Researcher: The target is a glycosyl hydrolase-related protein from Actinomycetes: MAGGYAMNLPLLTVKGGAAAVPDPLVTTDGDAAVIEAIKLADDRSGDVIVRLYESLGGQAATVVRPAFPIASVVETDLLERPIAEVAHDGGGVPLRLRAFQIRTLRIRPCPGLRR

The starting binder is an antibody Fv: VH: EVQLVESGGGLVQPGGSLRLSCAASGFTFRYSDMNWVRQAPGKGLEWVGEIESKIYGSTTHYAESVKGRFTISRDDSKNSLYLQMNSLKTEDTAVYYCARLLFQAGKDLNGEPRQDPWGQGTTVTVSS VL: DIVMTQTPLSLSVTPGQPASISCKSSQSLKLSEKFTFLNWVLQKPGQSPQRLIYEASNRDSGVPDRFSGSGSGTDFTLKISRVEAEDVGVYYCMQTLDDPTFGQGTKLEIK

Modelled complex:
């Protein structure tokens, strides 16, 4: 994993009994879809790569929610190569996963907030 | 231009077999989940099954009415989708369509909705 | 399976008059508060199906603005404000939240 990010990075909050638990960079709705890894794209564009999988052994629909506004989303293969555009509403990405399916998203943050 | 063209329909006796083909062009076929949908004479549309993109291992899913008898496959080198139909019944008589049915349409880079193309259909008749 | 139920199954409409088609799903087609997985599909006589409305209320490319979709959750409506001769065909609601399923179809005719 380039970039030092991984699925289950709730351990970034392991600094003990401090009340300051950082907000997750990306979440999913419900318990069926689990984020396996989060990293920055290898090309250093600022894009965020999110890998997730279905964990309960059934089909699940979920919404992937970055903590940042979304400019675009593509699905990629494991080599970060673009496959297809994925629908989003600027704040969330709806996905359907078959049992134990792994999906990889490349999410570009919206630049307009700082222009 | 996005296009899907079915072929291989025909007349077959009950208990027989038939293989349908669908040729795809105008989009990256290997990245697409592909579907078969059928329509019996004078009846509505019925989903038959799906084969997922090659990147997800080309996993297949079927309507209960065809499980065990029908097999969907794909050949990404030929941009082709197949439906192998075995143990055919008279109830399988229909026009068979291949289609891409998106989970969520969304918009492309030009702001246009992403397409759900359908082929023209191929007719299967199962009769004595 | 998510069952889709359409009413009516047949409509005969004088040109220029409105038409309305109802679709009800056996379970909610809403994911969270924002995403709806209901499409409307038209099959004109002798033609393949084609999508008209996606995500319950958005017109597909080239679809006239006399077509409108509404609803959420389990209850959906397709309206045609002024029916024209080219609108003849069978209208299906279709869900994509799970393995796709279709309503029975509503045949629209001109009288």
């Amino acid at each position: 994993m380039a970039g030092g990010y991984a699925m289950n990075l709730p351990l970034l909050t392991v600094k003990g009994g401090a009340a300051a638990v950082p907000d997750p960079l990306v979440t999913t709705d419900g318990d069926a879809a689990v984020i396996e890894a989060i990293k920055l794209a290898d090309d250093r564009s600022g894009d965020v790569i999110v890998r997730l999988y279905e964990s309960l052994g059934g089909q699940a629909a979920t919404v992937v929610r970055p903590a940042f506004p979304i400019a675009s989303v593509v699905e990629t293969d494991l080599l970060e190569r673009p496959i297809a555009e994925v629908a989003h509403d600027g704040g969330g990405v709806p996905l359907r996963l078959r049992a134990f399916q792994i999906r990889t998203l490349r999410i570009r943050p919206c630049p307009g907030l700082r222009r | 231009e996005v296009q899907l063209v079915e072929s291989g329909g025909g007349l077959v006796q009950p208990g027989g077999s038939l293989r349908l083909s669908c040729a795809a062009s105008g989009f990256t076929f290997r990245y697409s989940d592909m579907n078969w949908v059928r329509q019996a004479p004078g009846k509505g549309l019925e989903w038959v099954g799906e084969i997922e993109s090659k990147i997800y291992g080309s996993t297949t899913h079927y309507a209960e009415s065809v499980k065990g008898r029908f097999t969907i496959s794909r050949d990404d080198s030929k941009n082709s989708l197949y439906l192998q139909m075995n143990s055919l019944k008279t109830e399988d008589t229909a026009v068979y369509y291949c289609a891409r049915l998106l989970f969520q349409a969304g918009k492309d880079l030009n702001g246009e909705p992403r397409q759900d193309p359908w082929g023209q259909g191929t007719t299967v008749t199962v009769s004595s | 399976d998510i069952v889709m139920t359409q009413t009516p199954l047949s409509l005969s409409v004088t040109p220029g008059q409105p038409a309305s088609i109802s679709c009800k799903s056996s379970q909610s087609l809403k994911l969270s508060e924002k995403f709806t997985f209901l499409n409307w599909v038209l099959q004109k006589p002798g033609q393949s199906p084609q999508r008209l409305i996606y995500e319950a209320s958005n017109r597909d490319s080239g679809v006239p603005d006399r077509f409108s979709g509404s609803g959420s959750g389990t209850d959906f409506t397709l309206k045609i404000s002024r029916v024209e001769a080219e609108d003849v065909g069978v209208y299906y609601c279709m869900q994509t939240l799970d393995d796709p399923t279709f309503g029975q179809g509503t045949k629209l005719e001109i009288k």

Where do they meet?

Modeller: All structures and binding changes here are computed predictions, with no measurement to confirm them. H: and L: mark the binder's heavy and light chains, unprefixed residues belong to the target, and numbering runs sequentially along each chain.

The site spans several strands and nearby loops. H:Y31 and H:I55 rest against I83, H:F103 lies over P94, L95 and R96, and L:L31 and L:F35 both cover V63 and P94. The target's R98 forms salt bridges with H:E50, H:E52 and L:D99, while H:Y56 hydrogen-bonds to E75 and R103.

Researcher: What does H:L109N do in CDR-H3?

Modeller: It is predicted to leave binding about the same. Leucine lies against E85 and hydrogen-bonds to it through its own backbone, whereas asparagine only grazes it. Those contacts appear dispensable here. The starting design remains the baseline, the design against which a new variant is compared.

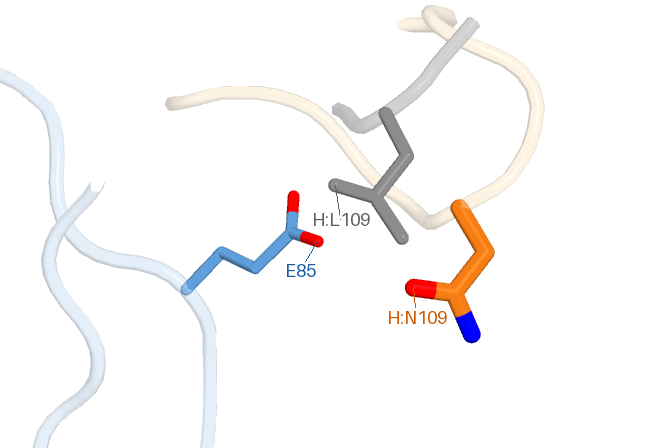
H:L109N beside E85, with the old side chain in gray, the new one in orange and target residues in blue. Here and below, any dashes link polar atoms that lie close in one sampled model; the description keeps to bonds found in a majority of the models.

Researcher: And L:D98S, in CDR-L3?

Modeller: This mutation is predicted to boost binding and joins the baseline. Serine keeps the backbone hydrogen bond to R96 and gives up aspartate's bond to Q59, which neighbouring L:D99 takes over. Elsewhere, H:E52 loses its salt bridge to R98. Removing one of two adjacent negative charges may help the loop settle, although the contacts show no obvious net gain.

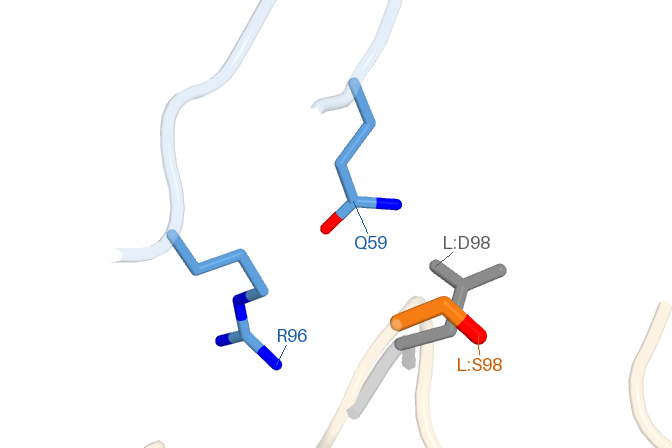
L:D98S with target residues Q59 and R96.

Researcher: How does H:L102N/L:S32T fare, in CDR-H3 and CDR-L1?

Modeller: Predicted binding is essentially unchanged, so neither mutation is kept. Neither residue at H:102 holds a steady contact with the target, and threonine at L:32, like serine, only brushes V63, R65 and D89. Backbone hydrogen bonds appear from H:A105 to A87 and from L:D99 to Q59, but H:F103 slips off P94 and L95, and H:Q104 off A87. The gains and losses may cancel.

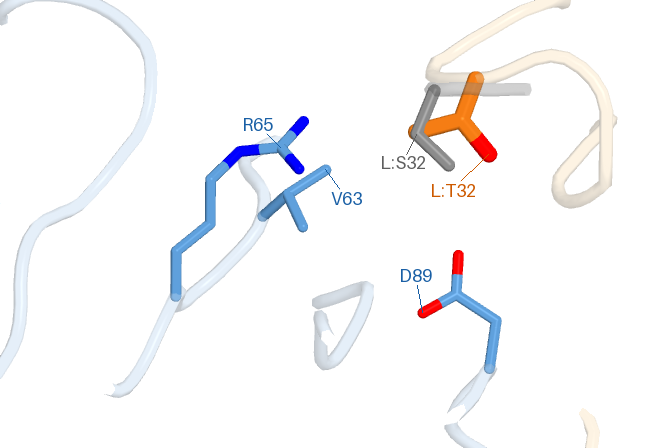
L:S32T with target residues V63, R65 and D89.

Researcher: What about L:F35E, also in CDR-L1?

Modeller: The variant is predicted to bind far more weakly, and the baseline stands. Phenylalanine spreads across A87, H88, D89 and P94, while glutamate retains only P94. The likely cost is replacing a broad nonpolar ring with a negative charge near acidic D89. The heavy chain's contacts shift too: H:Y31 gains D77, but H:I55 loses I83, H:F103 loses P94, H:Y56 loses its hydrogen bond to R103, and H:R30 approaches the like-charged R81.

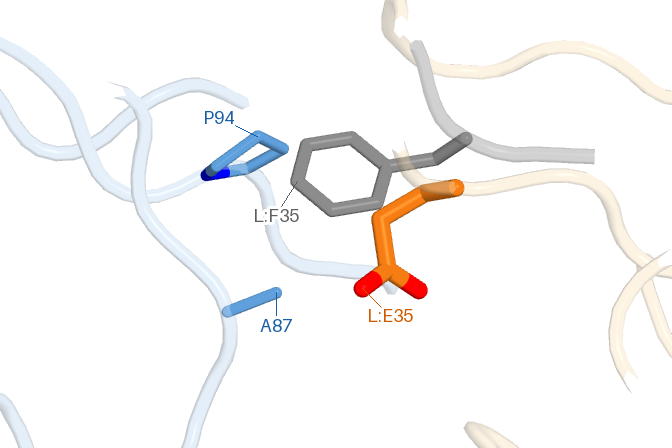
L:F35E near A87 and P94, with the old binder superimposed on the new pose.

Researcher: What happens with H:G106N/L:T96L, in CDR-H3 and CDR-L3?

Modeller: Together they are predicted to boost binding, and both carry forward. Glycine hardly reaches E85, whereas asparagine rests against it and hydrogen-bonds to the backbone of A87, a job that suits an amide. At L:96, the hydrogen bond to R96 comes from the binder's backbone and survives the swap. The visible gain is at H:106, but the pair's effects cannot be separated.

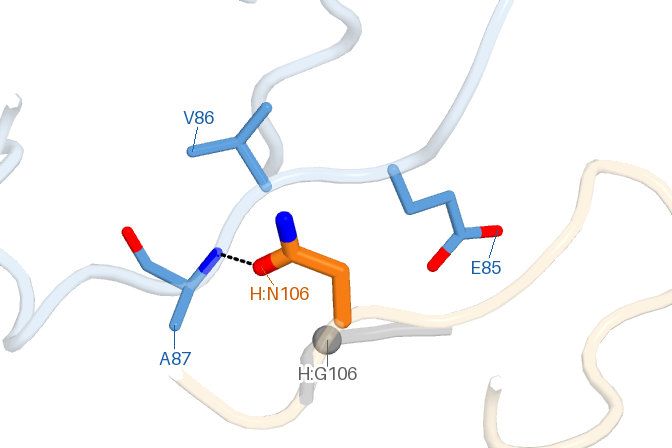
H:G106N with target residues E85, V86 and A87.

Researcher: And H:K107R/L:S32T, in CDR-H3 and CDR-L1?

Modeller: This variant is predicted to bind more tightly and becomes the baseline. Arginine, like lysine, lies against E85 and pairs with it backbone to backbone, keeping a positive charge beside an acid. Threonine, with its extra methyl group, now sits against V63, which serine only skimmed. L:F35 regains A87, while H:N106 loses its hydrogen bond to A87 and L:L31 leaves T62. Since L:S32T brought no predicted gain alongside H:L102N, any benefit from it may depend on its surroundings.

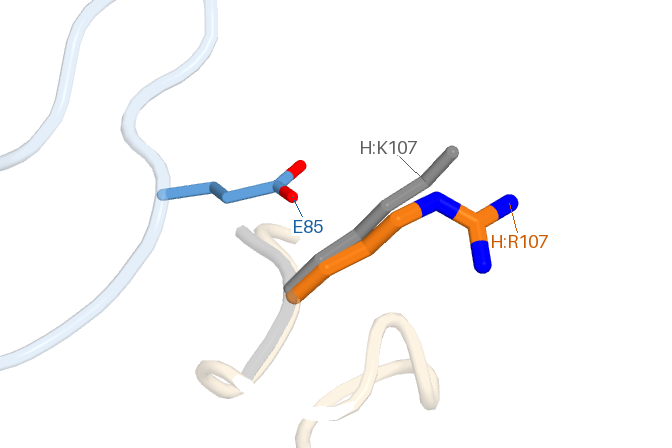
H:K107R with target residue E85.

Researcher: What does the same substitution do in CDR-L1, as L:K30R?

Modeller: It makes no appreciable difference to predicted binding, so lysine stays. Neither side chain engages the target consistently, and the charge is conserved, which probably leaves the interface little to respond to.

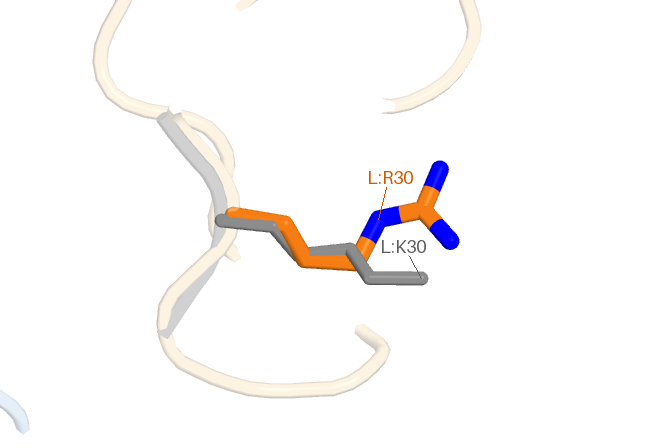
L:K30R, with no target residue near enough to be drawn.

Researcher: What about L:T32S/L:S98D, which restores two starting residues?

Modeller: That is predicted to diminish binding sharply, and the baseline is retained. Serine gives up threonine's close fit against V63. Aspartate reclaims the hydrogen bond to Q59 as L:D99 loses it. L:F35 also lifts off A87 and L:L97 off A61, though L:L31 recovers T62. This supports keeping L:T32 and L:S98, without showing how the cost divides between them.

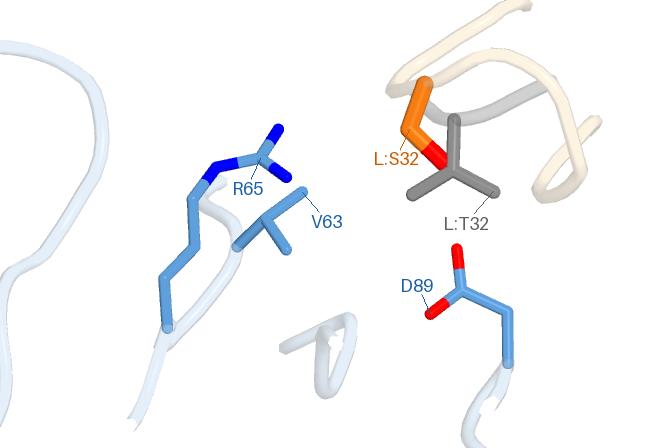
L:T32S with target residues V63, R65 and D89.

Researcher: How does H:Y31F/L:L97E compare, in CDR-H1 and CDR-L3?

Modeller: It is predicted to bind much more weakly, so both mutations are dropped. Phenylalanine lacks tyrosine's hydroxyl but still rests on I83. Glutamate loses leucine's contact with A61 and only grazes Q59 and R96. H:Q104 also loses its packing and hydrogen bond at A87, and L:F37 parts from P94. A carboxylate is plausibly a poor partner for alanine's methyl group, though the heavy-chain mutation may contribute as well.

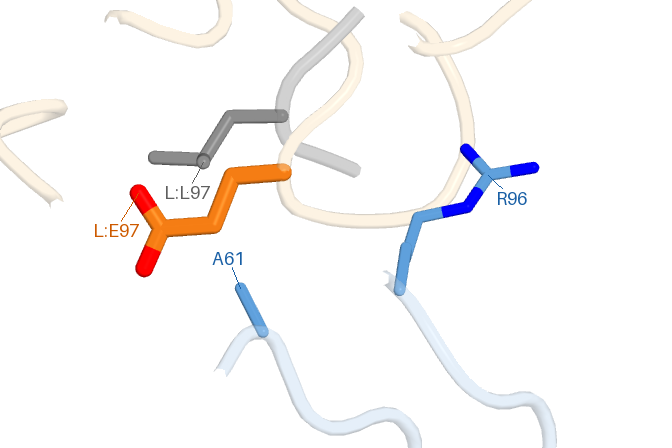
L:L97E with target residues A61 and R96.

Researcher: And H:I55T, in CDR-H2?

Modeller: It is predicted to diminish binding greatly, and isoleucine stays. In the baseline, that side chain lies against D77 and I83. Threonine is smaller and more polar, so it may cover I83 poorly. The variant cannot be placed reliably on the target, however, so its contacts are unknown.

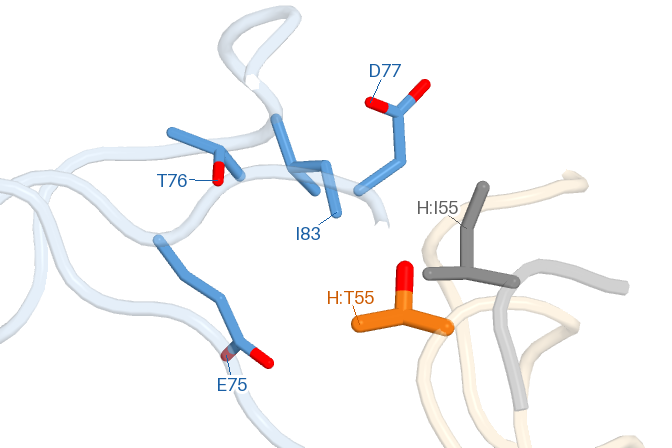
H:I55T near E75, T76, D77 and I83, with the variant superimposed on the earlier design's pose.

Researcher: What comes of H:F103M/H:R107N, both in CDR-H3?

Modeller: Much weaker binding is predicted, leaving the baseline as it is. Phenylalanine spans P94, L95 and R96, but methionine holds only R96. Asparagine keeps arginine's contacts with E85 and adds a hydrogen bond, while giving up the positive charge. H:N106 gains E85 and L:L31 gains T62, but L:F37 leaves P94, L:L97 leaves A61, and H:Q104 loses its hydrogen bond to A87. The missing ring, the missing charge or both could be responsible.

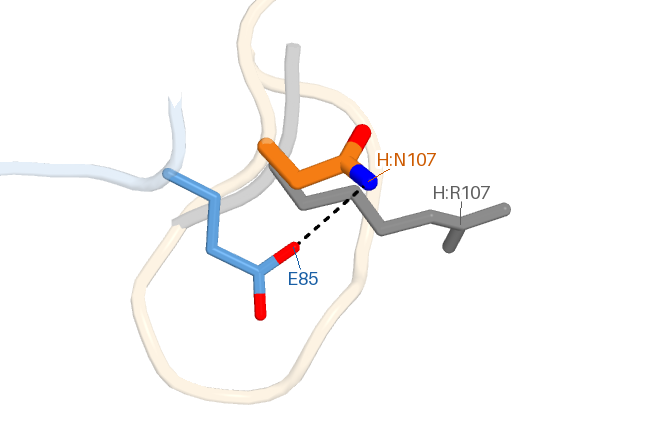
H:R107N with target residue E85.

Researcher: What about L:K34L/L:D99N, in CDR-L1 and CDR-L3?

Modeller: This variant is predicted to bind far more weakly and is set aside. In the baseline, L:K34 lies against acidic D89, and L:D99 hydrogen-bonds to Q59 and forms a salt bridge with R98. Each mutation removes a charge that complements its neighbour on the target. That is a plausible cause, but the modelled placement is too uncertain to show new contacts, and neither mutation is seen alone.

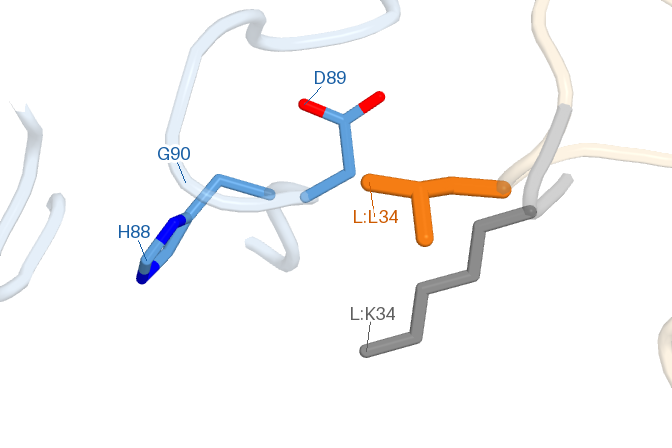
L:K34L near H88, D89 and G90, with the variant superimposed on the earlier design's pose.

Researcher: How does H:Y31F/L:L96Q fare, in CDR-H1 and CDR-L3?

Modeller: The pair is predicted to diminish binding steeply, and neither mutation is adopted. Phenylalanine still lies against I83, and glutamine preserves the backbone hydrogen bond to R96. Elsewhere, H:N106 picks up E85 and H:F103 leaves P94, changes that hardly account for so large a loss. Both variants containing H:Y31F fare poorly, which casts suspicion on removing the hydroxyl, but each carries a second mutation.

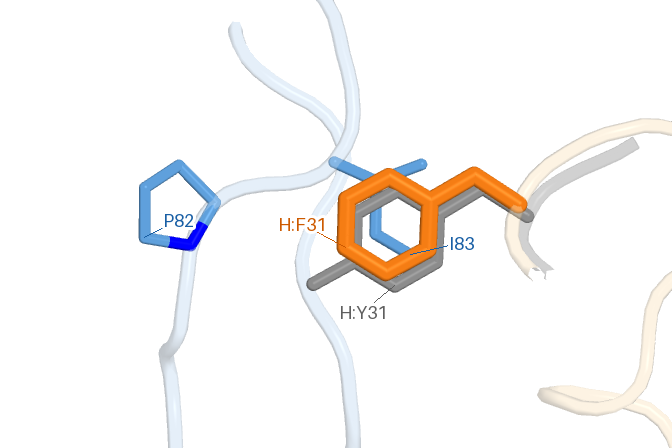
H:Y31F with target residues P82 and I83.

Researcher: And H:Q104T, in CDR-H3?

Modeller: It is predicted to boost binding and enters the baseline. Glutamine rests on A87 and hydrogen-bonds to the backbones of A87 and P94. Threonine keeps only the packing, and L:D99 also loses a hydrogen bond to Q59. The contacts do not explain the gain, though a shorter, branched side chain might cost less to hold in place.

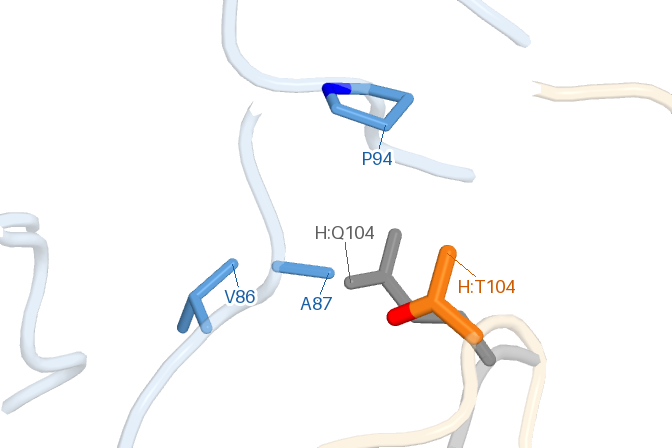
H:Q104T with target residues V86, A87 and P94.

Researcher: Which design comes out best overall?

Modeller: The one carrying H:Q104T/H:G106N/H:K107R/L:S32T/L:T96L/L:D98S. It is predicted to bind far more tightly than the start, with a confidently modelled interface. Its sequence is: VH: EVQLVESGGGLVQPGGSLRLSCAASGFTFRYSDMNWVRQAPGKGLEWVGEIESKIYGSTTHYAESVKGRFTISRDDSKNSLYLQMNSLKTEDTAVYYCARLLFTANRDLNGEPRQDPWGQGTTVTVSS VL: DIVMTQTPLSLSVTPGQPASISCKSSQSLKLTEKFTFLNWVLQKPGQSPQRLIYEASNRDSGVPDRFSGSGSGTDFTLKISRVEAEDVGVYYCMQLLSDPTFGQGTKLEIK

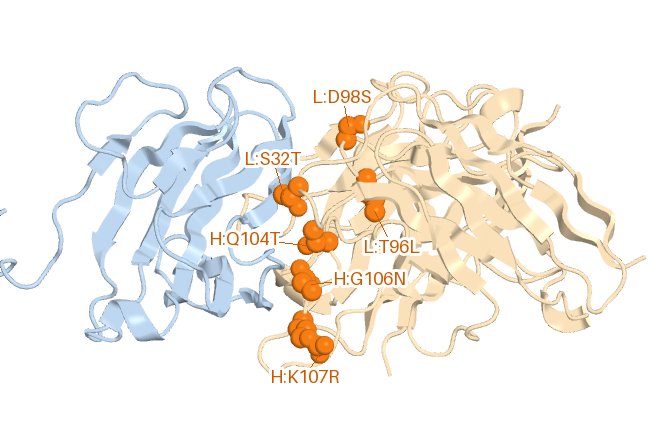
The whole final complex, with the target in pale blue, the binder in pale orange and the side chains that differ from the start as orange spheres.

Researcher: What does this target want from a binder?

Modeller: The predictions favor large nonpolar side chains around P94 and I83. Single mutations give the clearest support for the ring of L:F35 and the branched hydrocarbon of H:I55. Paired mutations also argue for keeping aromatic H:F103 over P94, L95 and R96, H:Y31 against I83, and L:L97 against A61.

Around those patches, they favor complementary charges: acidic H:E50 and L:D99 at R98, basic H:R107 beside E85, and L:K34 beside D89. Compact, neutral side chains do well at H:104 and L:98, where threonine and serine are each predicted to boost binding despite making fewer hydrogen bonds. H:N106 with L:L96, and H:R107 with L:T32, are supported as pairs.

The predictions weigh against putting acids in place of nonpolar contacts, shrinking H:I55 to a polar residue, or neutralizing L:K34 and L:D99 together. An extra hydrogen bond is no guarantee of tighter predicted binding, especially when packing is lost elsewhere.